# Antibody substitutions against a HicB-like antitoxin

The surface covered by the binder consisted of a helix, a neighbouring strand and the loops beside them, with hydrophobic side chains in the middle and charged ones around the rim. It belonged to a HicB-like antitoxin domain-containing protein from the Terrabacteria group, and the binder was an antibody Fv. All structures and binding outcomes here were computed, and none was measured.

Target sequence: MKTNSQLKHQSLEYYLSLKYPMSIYPEEDGGYTVIIPDLPGCMSQGDNLEEAIENINEARELWIETVYCSGKKQIPLPSKLISIINS

Starting design: VH: EVQLVESGAEVKKPGSSVKVSCKASGYTFTSYNIHWVRQAPGQGLEWMGGIVPLTGRAYYAQKFQGRVTITADESTSTAYMELSSLRSEDTAVYYCARLDFVDVDGDDVWGQGTTVTVSS VL: QSALTQPASVSGSLGQSVTISCTGTSSDPLALKYLSWYQQHPGKAPNLMIYETTRASGVSNRFSGSKSGNTASLTISGLQAEDEADYYCSSLNSKYRIVFGGGTKLTVL

Predicted starting complex, target first:
């Protein structure tokens, strides 16, 4: 459509389907912090693990959609996928 | 030249709904999220929700979940916020804003504000 | 519940510096994520002043932001009359939602 100047290499659906490694940190108060290191600033917290995972999945989708729509930077590939490609 | 222009002031009865429009110009509408922020007289800023215009994904503050609906029409470059079951405490100025969270050099753009008065 | 606490008001004299604080709860490690500062003059929409540690386009270098622990600070040096306004901090919470602080009214004496 009109924003084709930097429709990245792939569709939005492609990036939303990628499997990103997550780092999970139990907290002293009993909650959990979850971070997606490959997506800078993409992190969340929950009072239990199920809640934390739901929150990080929503954060990931919003992160990806926002960056994709802006077109200002490329969405990083999952680091595990990059390692396989370079082998 | 980037502008967000909101619809005009509204006077509403309790229990009714209001729908405020926010027409964007001067930029690619689908490239930025639109947010809605309100401010009651003499009070602070209160975020209500936002939308990703390209996908239509709306997301809401917990306080407004179930009462607010945010939509976007790409063909007219217009976002909408509808607030239902109005009460007197919903009297406020309602702003739409283009806010950028993941880009450290982004500028925000705000609409002029729409005054909604809820009175019996 | 909103976790960003600001003082209701601060004041300072022309030419001096003031600092406005924004404190998140200590139990929320994401309380100051994407921390921003807005200025709002009466009757006008808010203006973004600081995003994280970066000044927004056109903002005077008299404005600076910092974070330490769960407290963020906006410092305004060389106070001028036009700095008299309301100031708000904002952040993203754990569900990727925006939260505003309660606002601080700056009076320039």
């Amino acid at each position: 459509m009109k924003t084709n100047s930097q429709l990245k290499h792939q569709s939005l659906e492609y990036y939303l389907s990628l499997k990103y490694p997550m780092s999970i940190y139990p907290e002293e108060d009993g909650g959990y912090t979850v971070i997606i290191p490959d997506l800078p600033g993409c992190m969340s917290q929950g009072d239990n693990l199920e809640e934390a995972i739901e929150n990080i999945n929503e954060a990931r989708e919003l992160w990806i959609e926002t960056v994709y729509c802006s077109g200002k930077k490329q969405i990083p590939l999952p680091s595990k996928l990059i390692s396989i490609i370079n082998s | 030249e980037v502008q967000l222009v909101e619809s005009g002031a509204e006077v509403k009865k309790p229990g009714s709904s209001v729908k405020v429009s926010c027409k964007a110009s001067g930029y690619t509408f689908t490239s930025y999220n639109i947010h809605w922020v309100r401010q009651a007289p003499g009070q602070g800023l209160e975020w209500m929700g936002g939308i990703v215009p390209l996908t239509g994904r709306a997301y809401y503050a917990q306080k407004f979940q179930g009462r607010v609906t945010i939509t976007a029409d790409e063909s007219t470059s217009t976002a909408y916020m509808e607030l239902s079951s109005l009460r007197s405490e919903d009297t406020a100025v309602y702003y739409c804003a283009r806010l950028d969270f993941v880009d450290v050099d982004g500028d925000d753009v705000w609409g002029q504000g729409t005054t909604v008065t809820v009175s019996s | 519940q909103s976790a960003l606490t600001q003082p209701a008001s601060v004041s300072g004299s022309l030419g001096q510096s003031v600092t406005i604080s924004c404190t998140g709860t200590s139990s929320d490690p994401l309380a100051l994520k994407y921390l921003s500062w807005y200025q709002q003059h009466p009757g006008k929409a808010p203006n973004l002043m600081i995003y994280e540690t970066t000044r927004a386009s056109g903002v005077s270098n008299r404005f600076s932001g910092s974070k330490s622990g769960n407290t963020a600070s906006l410092t305004i040096s060389g106070l001028q009359a036009e700095d008299e306004a309301d100031y708000y901090c904002s952040s993203l919470n754990s569900k990727y939602r925006i939260v505003f602080g309660g606002g601080t009214k700056l009076t320039v004496l």

H: and L: mark the binder's heavy and light chains, and target residues have no prefix. Numbering runs sequentially along each chain rather than by an antibody scheme. Each trial was made on the running best, initially the starting design, and compared with it.

## The charged rim and the helix face

In trial 1, H:p.Asp100Val/L:p.Lys95Arg ranked about the same and was not kept. L:Arg95 stayed against Asn55 and added a salt bridge to Glu58, while H:Val100 gave up the bridge to Lys72 and nearby heavy-chain packing loosened. Gain and loss may have cancelled.

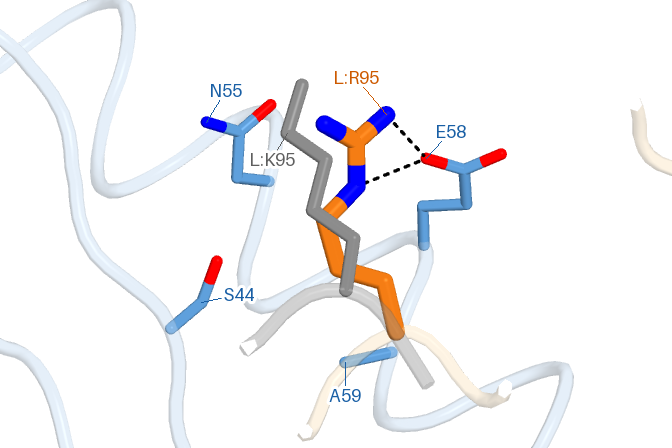
L:p.Lys95Arg near Asn55 and Glu58, with the old binder laid onto the new pose, the old side chain gray, the new one orange and target residues blue. Here and below, any dashes link polar atoms that lie close in one sampled model; the text counts only contacts that most of the models share.

Trial 2, H:p.Val52Leu/L:p.Leu30Ile, ranked worse. H:Val52 had rested against Glu65 and Cys69, and L:Leu30 against Met43. The variant could not be placed reliably, so contacts did not explain the cost of these conservative substitutions.

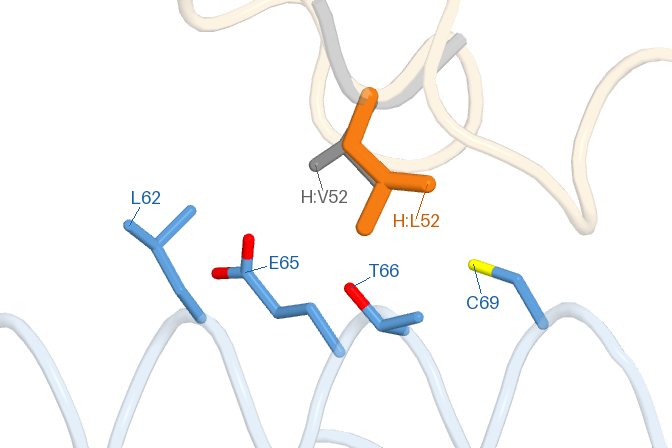
H:p.Val52Leu laid onto the earlier pose, beside Leu62, Glu65, Thr66 and Cys69.

## CDR-L3 between strand and helix

With L:p.Ser94Arg/L:p.Tyr96Trp, trial 3 came out ahead in the prediction and became the running best. L:Trp96 kept the tyrosine's contacts with Ala59 and Leu62 and also reached Trp63, while L:Arg94 stayed on Gln45 and added a backbone hydrogen bond with Ser44. The larger indole plausibly filled the hydrophobic patch better, though either substitution could have contributed.

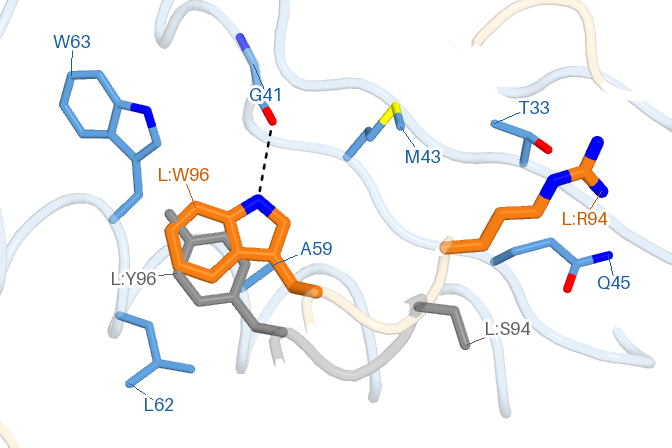
L:p.Ser94Arg/L:p.Tyr96Trp with Met43, Gln45, Ala59, Leu62 and Trp63.

Trial 4, H:p.Asn33Pro/L:p.Trp96Tyr, was far less likely to bind, by the model, and had no dependable pose. Proline could not donate the hydrogen bond that H:Asn33 may have offered Thr66, and might have distorted CDR-H1. Tyrosine had been tolerated in the starting design, so that reversion was probably not the whole cause.

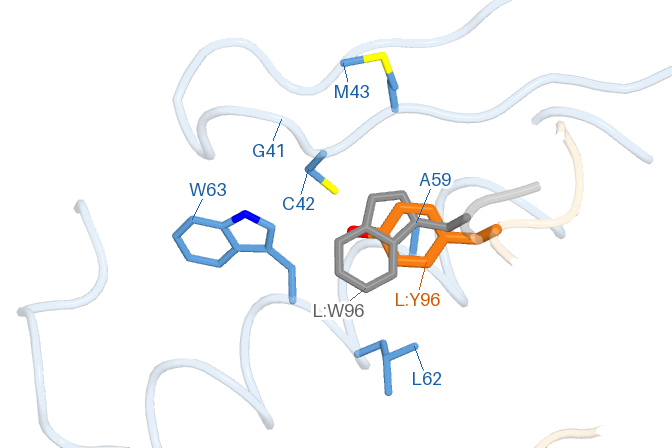
L:p.Trp96Tyr among Gly41, Met43, Ala59, Leu62 and Trp63.

## The helix end and flanking loops

In trial 5, H:p.Asp103Gln/L:p.Tyr34His made the modelled interaction much stronger and was carried forward. L:Tyr34 had hydrogen-bonded to the Pro40 backbone; the smaller histidine bonded to the Gly41 backbone and lay against that residue. H:Gln103 lost the aspartate's bonds to Ser70 and Lys72 and only grazed Lys73, while H:Ser31 gained a bond to the Cys69 backbone. A closer fit at Gly41 may have helped, but the contacts did not account for so large a gain.

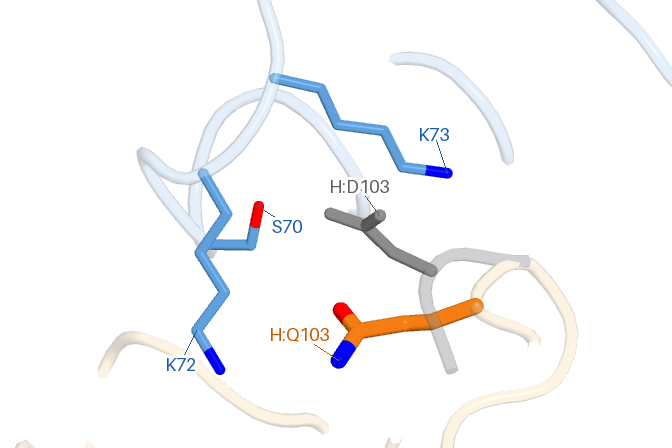
H:p.Asp103Gln beside Ser70, Lys72 and Lys73.

H:p.Asn33Asp/H:p.Asp100Asn ranked far worse in trial 6, and its placement was uncertain. H:Asn33 had hydrogen-bonded to Thr66, which H:Asp100 only brushed. Moving the negative charge to H:33 may have buried it without a positive partner.

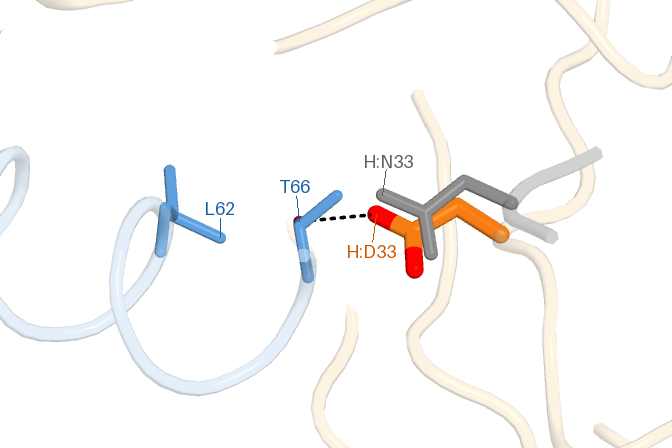
H:p.Asn33Asp beside Leu62 and Thr66.

## The acidic edge and its neighbours

Trial 7, H:p.Ser31Met/L:p.Arg97Lys, fell far behind in the prediction. H:Met31 remained against Ser70, exchanging the bond to Cys69 for a backbone bond with Ser70. L:Lys97 did not maintain the salt bridge to Glu58, suggesting that arginine's reach and forked tip mattered beyond its charge.

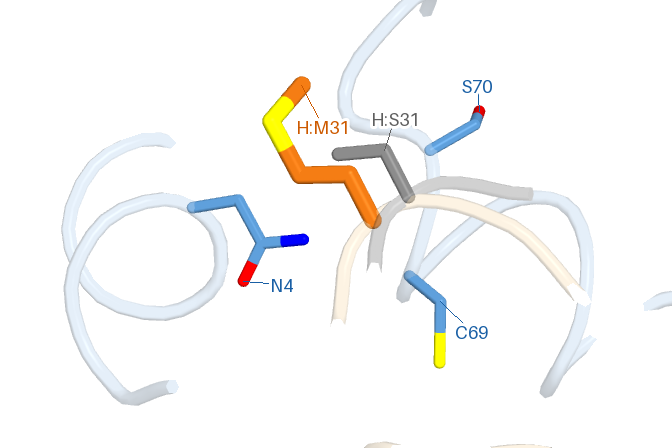
H:p.Ser31Met with Asn4, Cys69 and Ser70.

After H:p.Val102Pro/L:p.Arg94Ser in trial 8, the modelled interaction was much weaker. In the running best, L:Arg94 formed salt bridges with Asp47 and Glu51; serine stayed on Gln45 but lost both. H:Pro102 only skimmed Thr66, where valine had covered Trp63, Thr66 and Val67. Either loss could have driven the drop.

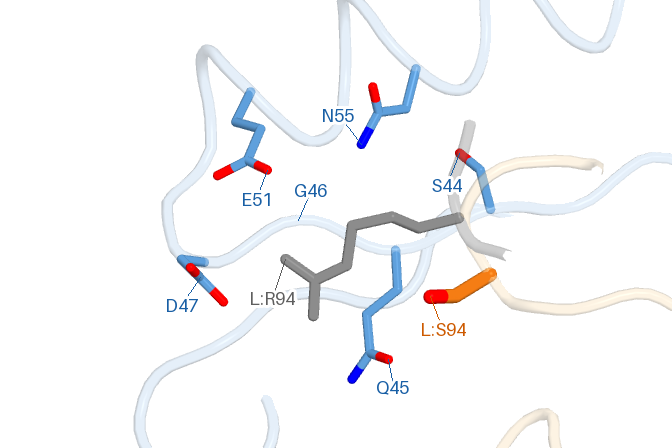
L:p.Arg94Ser with Ser44, Gln45, Asp47 and Glu51.

Trial 9, H:p.Arg57Ala/H:p.Phe101Thr, ranked far worse and yielded no trustworthy pose. H:Arg57 had paired with Glu58 and Glu65, and H:Phe101 had lain against Leu62. The smaller side chains presumably sacrificed both charge pairing and hydrophobic cover.

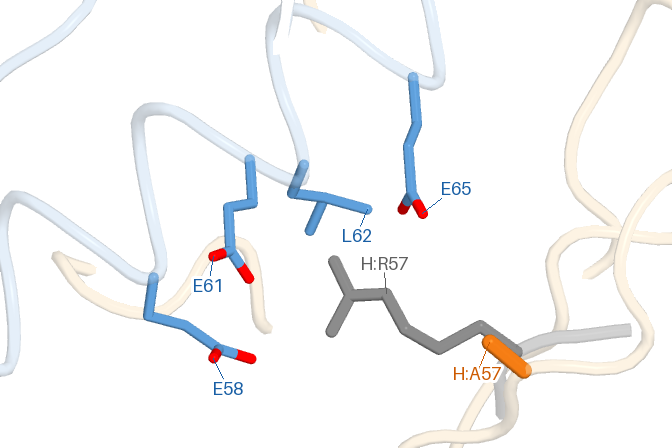
H:p.Arg57Ala laid onto the earlier pose, near Glu58, Glu61, Leu62 and Glu65.

## The heavy chain along the helix

In trial 10, H:p.Val52Phe/L:p.Asp28Asn was more likely to bind, by the model, and became the running best. H:Val52 had by then only marginal contact with the helix, whereas phenylalanine spread across Leu62, Glu65, Thr66 and Cys69. Hydrogen bonds formed from H:Thr55 to Glu65 and L:Lys95 to Asn55, while those of H:Ser31 and H:Asn33 disappeared. L:28 hardly met Gln45 before or after, so the ring seemed the likelier cause, although removing a negative charge near an acidic surface could also have helped.

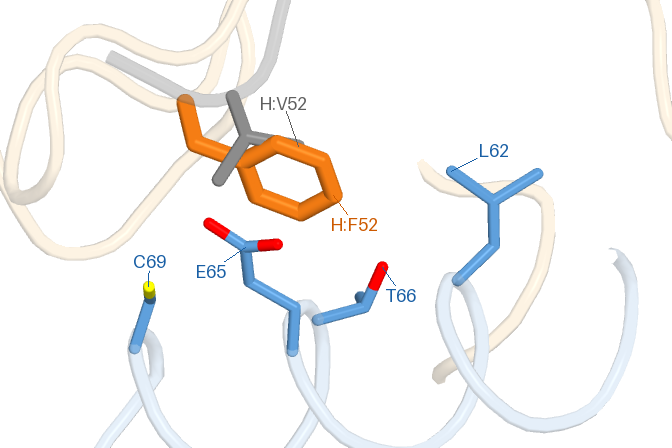
H:p.Val52Phe with Leu62, Glu65, Thr66 and Cys69.

H:p.Val102Asn/L:p.Leu30His came out far behind in the prediction for trial 11, with no reliable placement. H:Val102 had sat against Trp63 and Thr66, and L:Leu30 against Met43 and Ser44. Polar replacements probably suited these partly hydrophobic sites poorly.

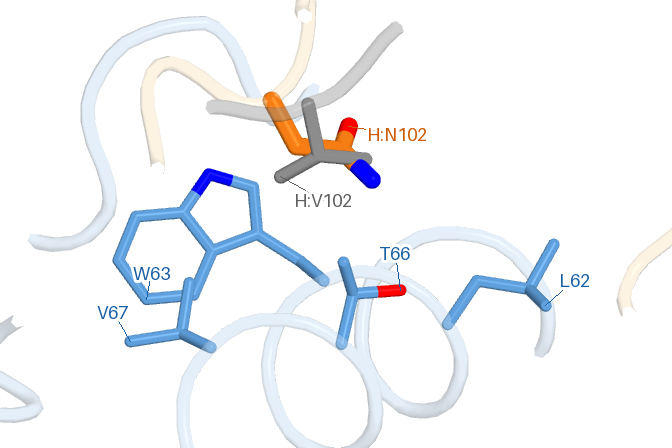
H:p.Val102Asn near Leu62, Trp63, Thr66 and Val67.

Trial 12, H:p.Phe52Ile/L:p.Arg94Ser, greatly weakened the modelled interaction. H:Ile52 retained Glu65 and Cys69 but no longer reached Leu62 or Thr66, and L:Ser94 again lacked the bridges to Asp47 and Glu51. New contacts from H:Asn33 and H:Arg57 apparently did not compensate.

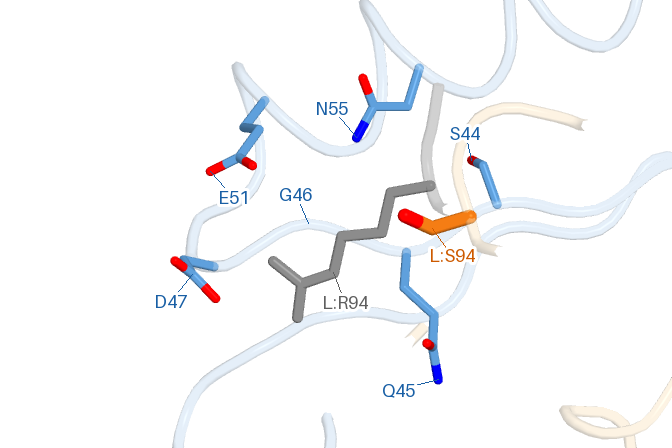
L:p.Arg94Ser beside Ser44, Gln45, Gly46, Asp47 and Glu51.

With H:p.Phe52Tyr/L:p.Arg97Tyr, trial 13 ranked far worse. The binder shifted, H:Tyr52 lost Thr66 and Cys69, and L:Tyr97 found no lasting contact in place of the Glu58 bridge. The added hydroxyl at H:52 may have been hard to accommodate, but its effect could not be separated from the lost charge.

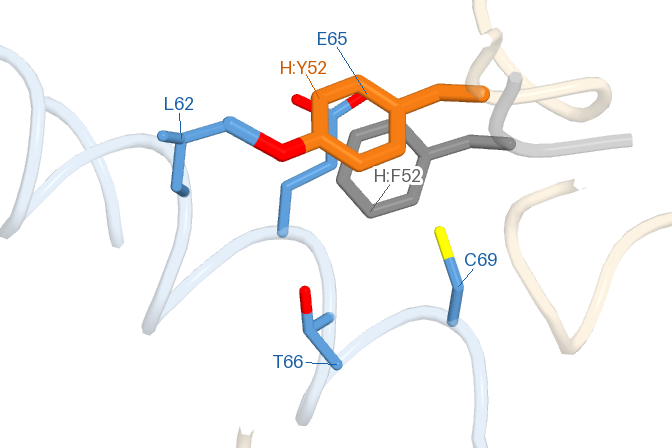
H:p.Phe52Tyr with Leu62, Glu65, Thr66 and Cys69.

## The pocket around L:96

In trial 14, L:p.Arg94Tyr/L:p.Trp96Tyr was much less likely to bind, by the model, and its pose was unresolved. In the running best, L:Trp96 touched Gly41, Cys42, Ala59, Leu62 and Trp63 and hydrogen-bonded to the Met43 backbone. Tyrosine probably could not reproduce that fit, and at L:94 it offered no charge for Asp47 and Glu51.

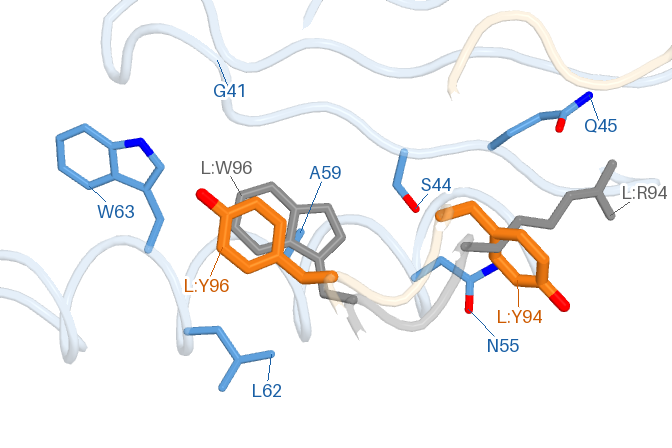
L:p.Arg94Tyr/L:p.Trp96Tyr with Gly41, Ser44, Gln45, Ala59, Leu62 and Trp63.

Trial 15, L:p.Leu30Met/L:p.Trp96Pro, finished far behind in the prediction. In an altered pose, L:Pro96 met only Glu58, and L:Met30 lay against Tyr25 and Ile35 instead of Met43 and Ser44. H:Phe52 and H:Tyr59 also left Leu62, consistent with the indole having helped to position both chains.

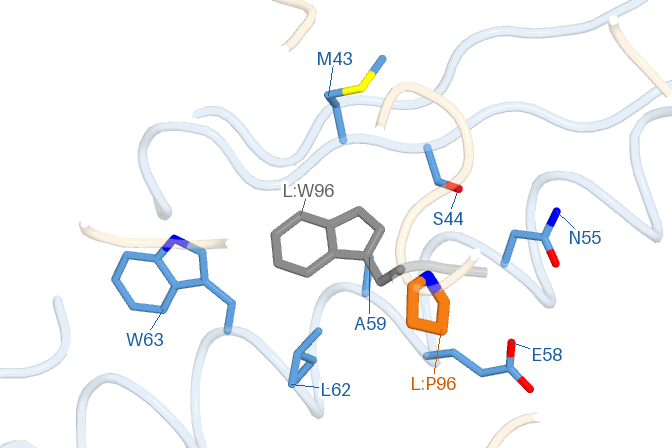
L:p.Trp96Pro with Met43, Glu58, Ala59, Leu62 and Trp63.

H:p.Phe52Tyr/L:p.Trp96Tyr ranked far worse in trial 16 and could not be placed with confidence. Both original rings had touched Leu62. Since both replacements were also aromatic, ring shape or polarity seemed to matter at one site or both.

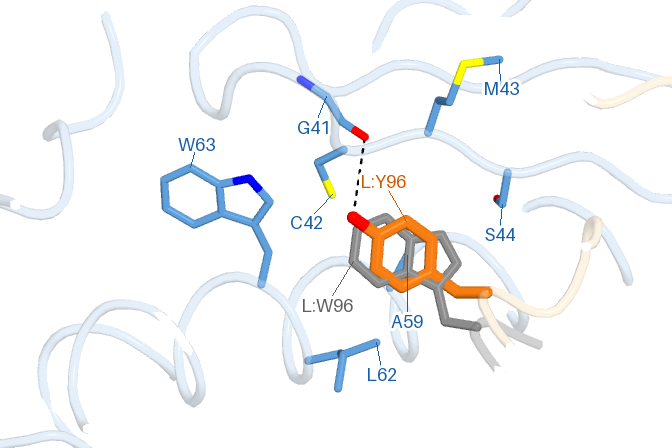
L:p.Trp96Tyr beside Gly41, Cys42, Met43, Ala59, Leu62 and Trp63.

## The whole interface

The best design overall came from trial 10. It carried H:p.Val52Phe/H:p.Asp103Gln/L:p.Asp28Asn/L:p.Tyr34His/L:p.Ser94Arg/L:p.Tyr96Trp, ranked far better than the start and had a confidently predicted interface.

Final design: VH: EVQLVESGAEVKKPGSSVKVSCKASGYTFTSYNIHWVRQAPGQGLEWMGGIFPLTGRAYYAQKFQGRVTITADESTSTAYMELSSLRSEDTAVYYCARLDFVQVDGDDVWGQGTTVTVSS VL: QSALTQPASVSGSLGQSVTISCTGTSSNPLALKHLSWYQQHPGKAPNLMIYETTRASGVSNRFSGSKSGNTASLTISGLQAEDEADYYCSSLNRKWRIVFGGGTKLTVL

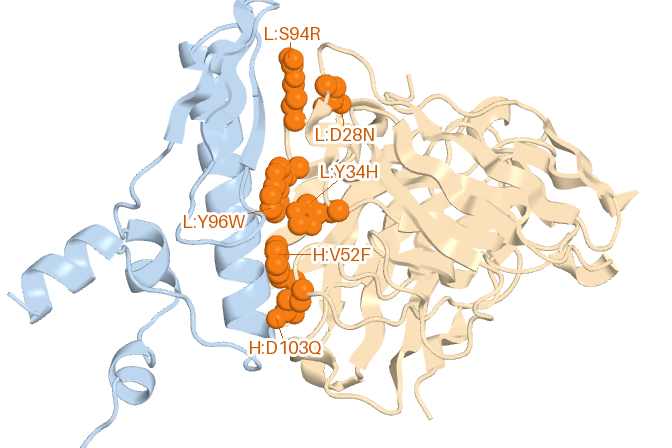
The final complex, with the target pale blue, the binder pale orange and side chains that differ from the start as orange spheres.

The predictions favored a hydrophobic centre, with tryptophan at L:96 between strand and helix, phenylalanine at H:52 along the helix, valine at H:102 against Trp63 and leucine at L:30 against Met43. Around it they favored arginines facing acidic residues: L:94 for Asp47 and Glu51, L:97 for Glu58 and H:57 for Glu65. Histidine at L:34 and glutamine at H:103 together gave the largest predicted gain.

The predictions argued against smaller or hydroxyl-bearing replacements for the two central rings, polar residues at H:102 and L:30, aspartate at H:33, proline at the contact positions tried, and replacing those arginines, even with lysine at L:97. Every trial changed two residues, so each single-position preference remained an inference.